# Reading side-chain swaps in a minibinder against FliW

The surface this binder covers is a patch of hydrophobic strand residues, bordered by loops rich in phenylalanines and charged side chains. It belongs to the flagellar assembly factor FliW from Clostridia. All structures and binding changes here are computational predictions, not experimental observations.

Target sequence: MKIKTKFFGEIEVEEKQIINFVEGIPGFPEYERYVLINDEEVGFTFLQSIDEWSLCFITLPPATIVGDYSFDLSDEAVEKLELEKPEDAITLAILNIPEDFKKMTANLRAPIVINVKNNKGIQELLDGDNYSMKHQVFKGDV

Starting binder, 87 residues: SRFIRRMIRDAIDFLDDADVPPENLHLVARYYQFQLFRAEAEERRGGEPRLSRRDKRILRQMIREFRHAAKNGMPPEELKARLEELL

Predicted complex (target, then binder):
Amino acid sequence: MKIKTKFFGEIEVEEKQIINFVEGIPGFPEYERYVLINDEEVGFTFLQSIDEWSLCFITLPPATIVGDYSFDLSDEAVEKLELEKPEDAITLAILNIPEDFKKMTANLRAPIVINVKNNKGIQELLDGDNYSMKHQVFKGDV
Amino acid sequence: SRFIRRMIRDAIDFLDDADVPPENLHLVARYYQFQLFRAEAEERRGGEPRLSRRDKRILRQMIREFRHAAKNGMPPEELKARLEELL
């Protein structure tokens, strides 16, 4: 099927590429269907809504931002994702990219988690104070 | 233009204020690549061009400079001098 995107114009998407967020992403509960777009030149992963061209989250793997990033998925998250093995999950941190790049932040406290075996996704809010929703990517020199 | 000059000055200020590991130089290059990409996407939708043809050429050069510096360990002062040539 053809979809309109925020950054890639019109693209062809196969049904097997569609990621289903059963409860949507917080703030956007009505949008449940997304596709991942990877661009080698830009080097970000784009979580693009199928149904709204202007809704696109810009992401990086959290491990590329903080080398020792780790967390335990809640039992609820494992159930919602129908996750059988930890290695079947991929994790993405949503970026905020302002006009001053030094102020770029990543949401390390509420990662996107996707089960690659069934393409179910959630945004998981992590417990505790280990990670920030507004982690300064460039080490706070702003 | 005013926008590209601000981007160059922000880059120079960053190099003055921080000890910058190669990973951060790669990420700055990704940021500029994204800015170019976003501007071109907006133009395709019929939006007003934010970057002139010259501005885009300068931005592509900035991307190359940061990628090169990250790969080869260029001294910050050399990278700054190359960026200042773009102003």

The binder's helix 2 lies across the target's strand residues F44, F46 and I58 and reaches its loop residues F7, F101 and F138. Helix 1 meets the target loop around E99, and helix 3 touches target E41. Each design makes swaps in the incumbent, the best binder so far, and these carry forward only if the design replaces it.

## 1. Y31M and Y32W

With Y31M and Y32W in place, the binder is predicted to bind worse. In helix 2, methionine keeps Y31's hydrophobic partners but cannot make its hydrogen bonds to the backbone of target P98 and E99. The bulkier W32 only grazes target F101, against which tyrosine rested. Either loss could contribute.

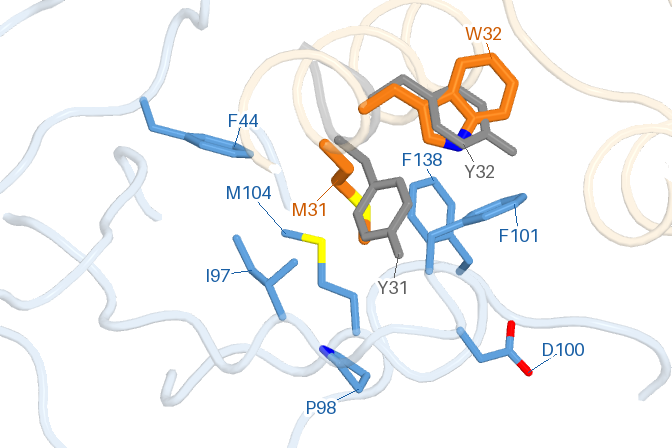
Y31M and Y32W near target I97, F101 and M104, with old side chains gray, new ones orange and target residues blue. Each close-up shows one of several predicted models, with close polar atoms joined by dashes; the text counts only contacts that most of the models share.

## 2. F34Y and A41M

Given F34Y and A41M, predicted binding drops. Binder F34 sits mid-helix 2, over the hydrophobic strands. Tyrosine there loses target F7 and F46, while M41 touches F7 as alanine did. The added hydroxyl may shift the ring, though the cost cannot be assigned to one swap.

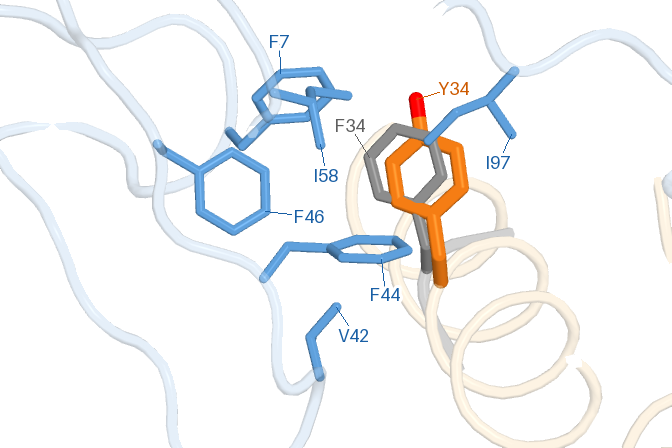
F34Y among target F7, F44, F46 and I58.

## 3. D17R and N24E

The D17R, N24E variant is modelled to bind more tightly than the incumbent, and replaces it. In a binder loop, D17 had no lasting partner, whereas the longer arginine reaches target G140 and D141, where its positive charge plausibly suits the acidic end of the chain. In helix 2, E24 keeps target F138 and adds a hydrogen bond to the K139 backbone.

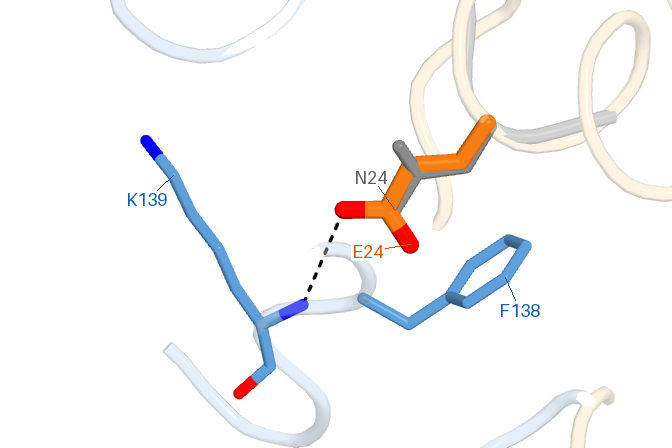
N24E beside target F138 and K139.

## 4. R30Q and R45L

After R30Q and R45L, predicted affinity holds, so the incumbent stays. In helix 2, Q30 remains against target F44 and hydrogen-bonds to the backbone of V42 and G43. L45 gives up arginine's bond to the target's K6 backbone and its contact with W53. Gain and loss may cancel.

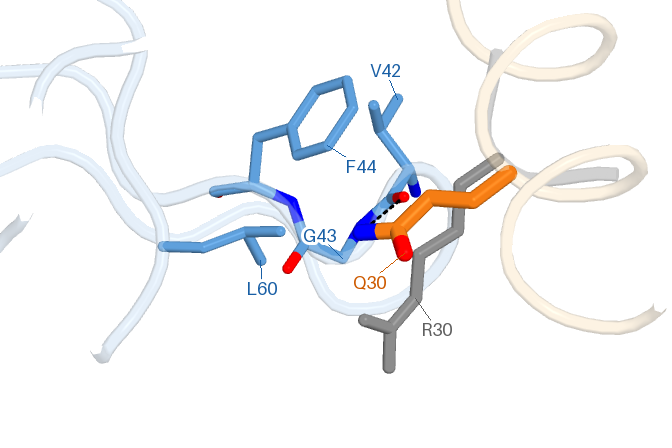
R30Q beside target V42, G43 and F44.

## 5. L27R and F34T

Under L27R and F34T, interaction with the target is expected to be strongly disfavoured. R27, in helix 2, leaves target F44 but bonds to the backbone of T64 and V137. Small, polar T34 merely brushes the patch that phenylalanine filled, which is the likelier source of the damage.

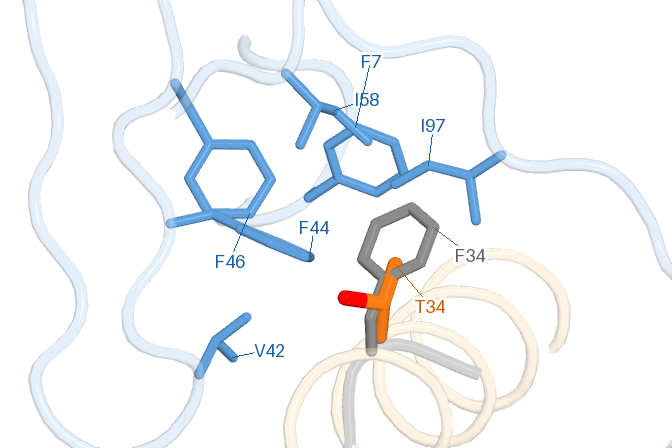
F34T facing target V42, F44 and I58.

## 6. Y31F and R67K

Y31F with R67K against the incumbent is about a tie in computed binding. F31 still lies against target I97, F101 and M104, without the hydroxyl's backbone bonds. In helix 3, K67 loses arginine's bond to the target's E41 backbone. None of these hydrogen bonds seems essential.

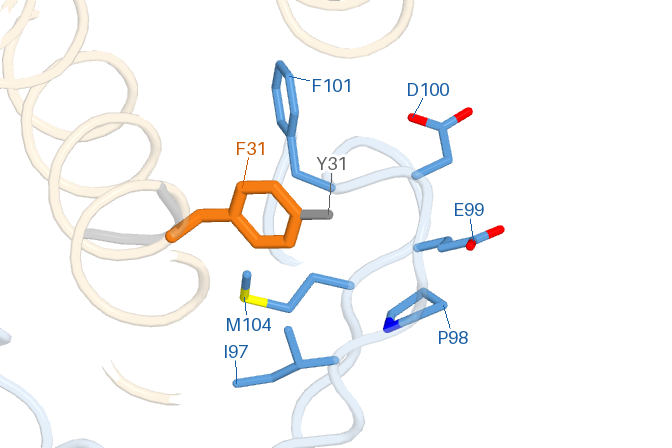
Y31F near target I97, P98, E99 and F101.

## 7. R38Y and R67M

With R38Y and R67M, the binder is predicted to bind far worse. Y38, in helix 2, touches target F7 as arginine did, and M67 lets go of target E41. Since design 6 lost the same hydrogen bond harmlessly, the contacts do not explain so large a fall.

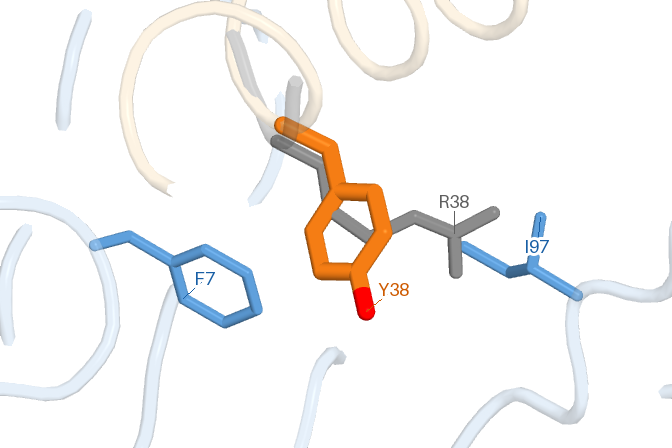
R38Y beside target F7 and I97.

## 8. E24I and F34V

Modelled binding, given E24I and F34V, drops steeply. I24 keeps target F138 but loses the K139 backbone bond. V34 retains target F44, I58 and I97 while losing F7, V42 and F46. Valine is hydrophobic but, like threonine, probably too short to span this patch.

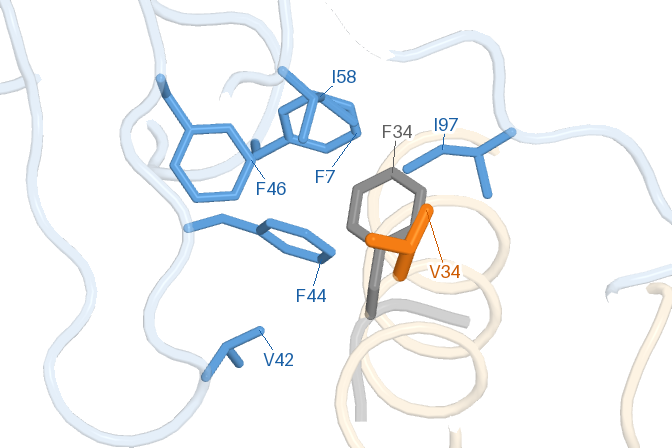
F34V among target F7, F44, F46 and I97.

## 9. A18G and E24S

The A18G, E24S variant is computed to bind about as tightly as the incumbent. Binder loop position 18 has no stable target contact before or after. S24 stays on target F138 without bonding to K139, suggesting that this bond is dispensable and that F34V was the main problem in design 8.

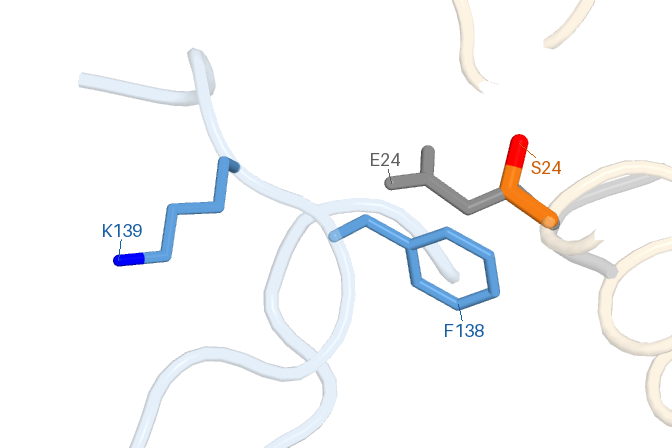
E24S next to target F138 and K139.

## 10. F34Y and R38F

As a result of F34Y and R38F, predicted affinity decreases sharply. Y34 loses target V42 and F46, while F38 keeps arginine's partner, target F7. Both designs with a ring at 38 fare very badly, so rigid bulk may fit poorly there, although neither tests it alone.

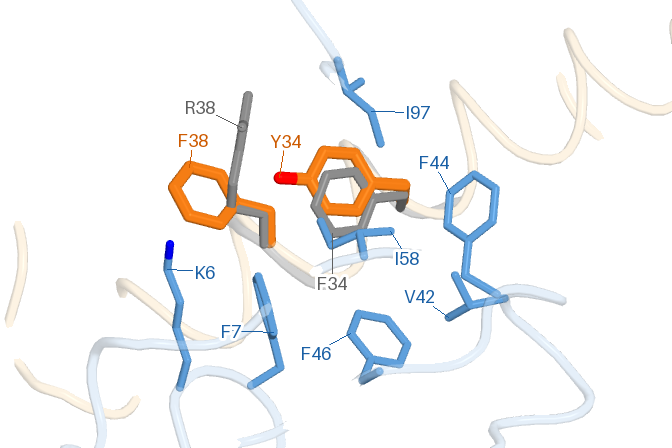
F34Y and R38F near target F7, V42 and F46.

## 11. E24L and Q33M

Under E24L and Q33M, the modelled interaction is essentially unaffected. L24 keeps target F138 and sheds the K139 bond, while binder R17 gains a bond to the F138 backbone, perhaps compensating. In helix 2, M33 covers target E41 and V42 just as the similarly sized glutamine did.

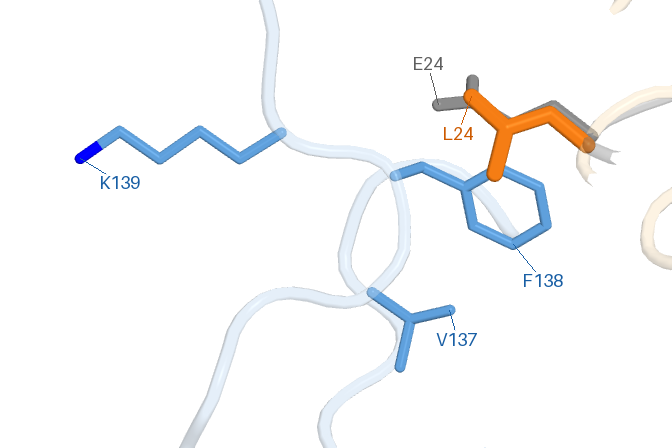
E24L beside target V137, F138 and K139.

## 12. A11Y and L27I

Comparing A11Y plus L27I with the incumbent, the predicted advantage goes to the incumbent. In helix 1, Y11 leans on target F101, which alanine hardly reached. I27 trades target F44 for L60 and M104. However, binder V28 loses target F101 and binder Y31 loses target M104, so the new side chains may displace useful neighbours.

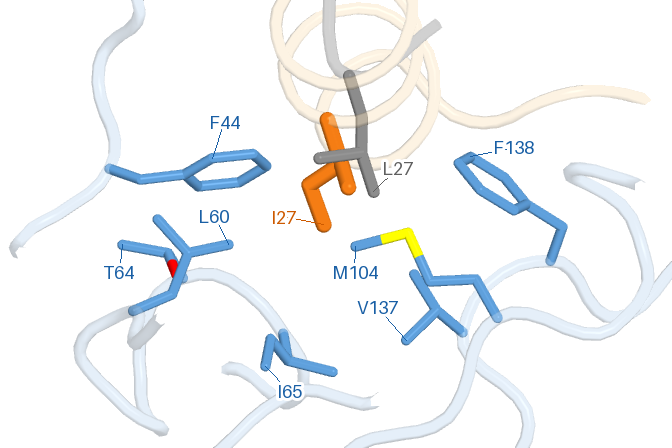
L27I among target F44, L60, M104 and F138.

## 13. R30F and R44V

With R30F and R44V in place, binding is expected to be worse. F30 keeps target F44 and exchanges G43 for V42 and L60. Further along helix 2, V44 loses arginine's bond to the target's F7 backbone. The salt bridge from binder R6 to target E99 also disappears. These losses plausibly outweigh the new packing.

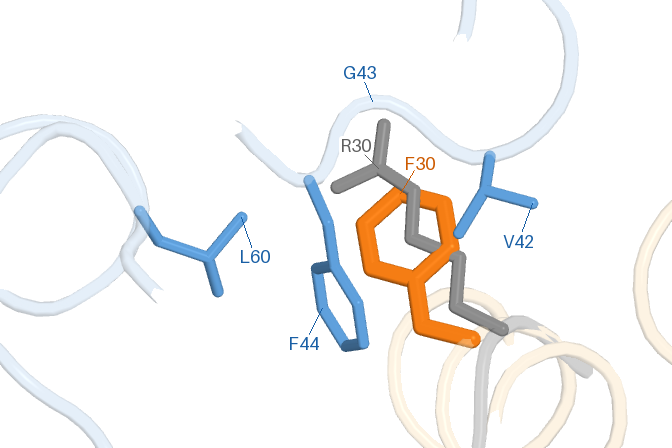
R30F near target V42, F44 and L60.

## 14. D10Y and Q33A

Given D10Y and Q33A, predicted binding rises, and this design becomes the incumbent. In helix 1, D10 formed a salt bridge with target K102 but sat near the negative D100. Tyrosine instead lies along target E99, D100 and F101 and hydrogen-bonds to E99. A33 largely withdraws from target E41 and V42. Less repulsion and more packing at 10 is a likely explanation, though the swaps are not separated.

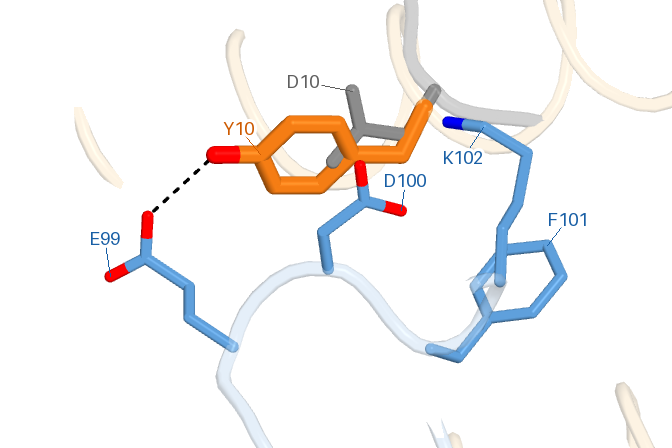
D10Y beside target E99, D100, F101 and K102.

## 15. Y31V and F34Y

The Y31V, F34Y variant is predicted to bind about as tightly as the new incumbent. V31 keeps only target F101, and Y34 loses target V42 and F46. The contacts do not explain the tie, which warns that tyrosine at 34 is not always costly.

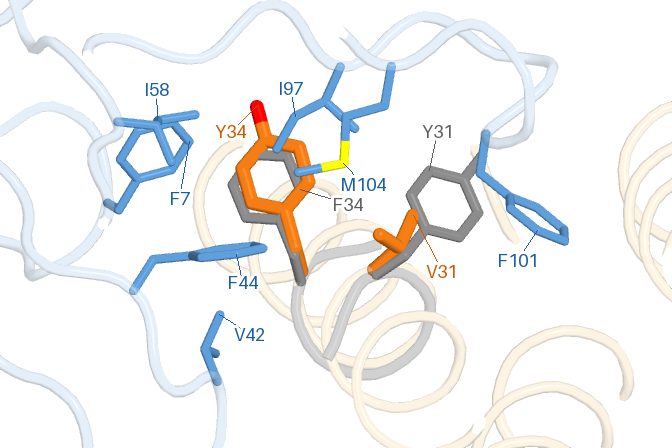
Y31V and F34Y near target F44, I97 and F101.

## 16. L27I and F37L

As a result of L27I and F37L, computed affinity increases, and both swaps carry forward. I27 adds target L60 and M104 to V137 and F138. In helix 2, L37 keeps target F7, F8 and V42 and gains F46. These branched side chains may fit the hydrophobic surface more closely. L27I also appeared in the unsuccessful design 12, so the accompanying changes matter.

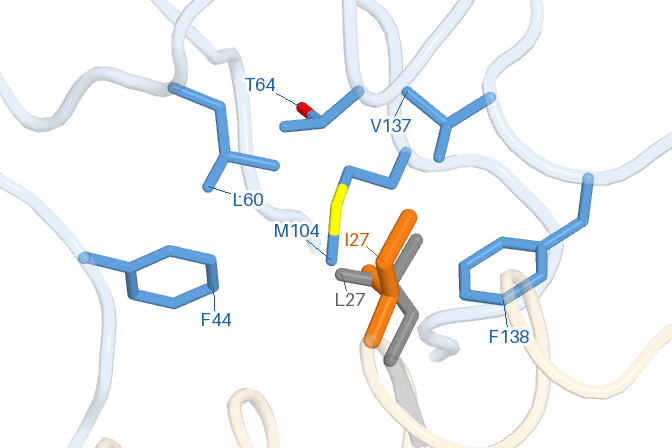
L27I beside target L60, M104, V137 and F138.

## 17. F34L and R38E

Under F34L and R38E, the interaction is expected to be largely unaffected. L34 reaches the same target residues as phenylalanine, suggesting that hydrophobic reach matters more than aromaticity. E38 still touches target F7, so positive charge there appears unnecessary.

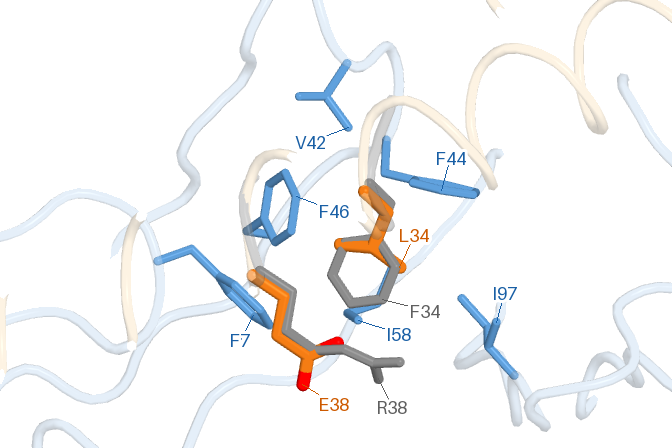
F34L and R38E among target F7, F44, F46 and I58.

## 18. M7Q and E23Q

M7Q with E23Q against the incumbent is roughly a tie in predicted binding. In helix 1, Q7 replaces packing against target E99 with a bond to its backbone. In helix 2, previously unengaged position 23 now bonds to the target's T64 backbone. Binder Y10 and R30 lose their own hydrogen bonds to the target, possibly offsetting these gains.

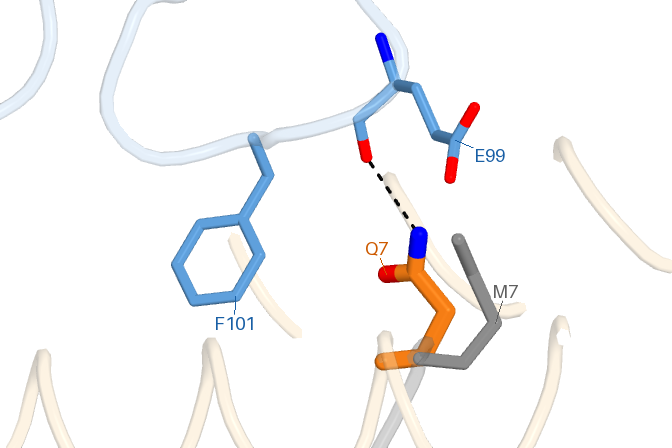
M7Q near target E99 and F101.

## What FliW wants from a binder

The best binder is design 16, carrying D10Y, D17R, N24E, L27I, Q33A and F37L. It is predicted to bind far better than the start, with a confidently modelled interface.

Final sequence: SRFIRRMIRYAIDFLDRADVPPEELHIVARYYAFQLLRAEAEERRGGEPRLSRRDKRILRQMIREFRHAAKNGMPPEELKARLEELL

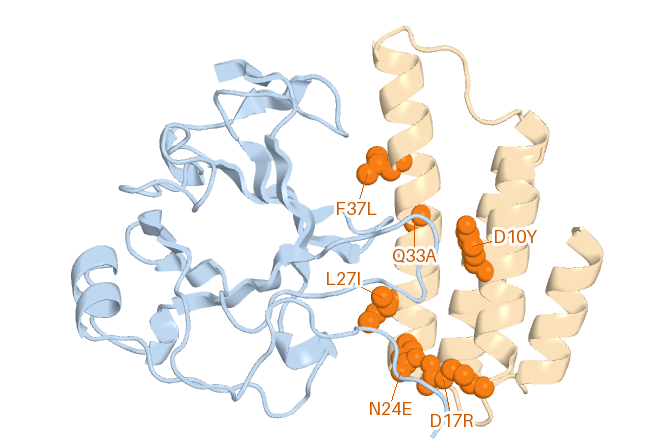
The final complex, with the target pale blue, the binder pale orange and side chains that differ from the start as orange spheres.

The predictions favour a hydrophobic face on helix 2, with phenylalanine or leucine at binder position 34 spanning the target's strands, flanked by isoleucine at 27 and leucine at 37. At the rim, they favour tyrosine at 10 against the target's acidic loop and arginine at 17 near its C-terminus. Binder positions 24, 31 and 33 accept varied side chains, and individual backbone hydrogen bonds often seem expendable.

The predictions argue most strongly against short side chains at 34 and aromatic rings at 38. They also counsel caution over added bulk at 11 or 32, beside target F101, and over replacing both R30 and R44 with hydrophobic residues. Because every swap comes with a partner, each of these preferences remains an inference.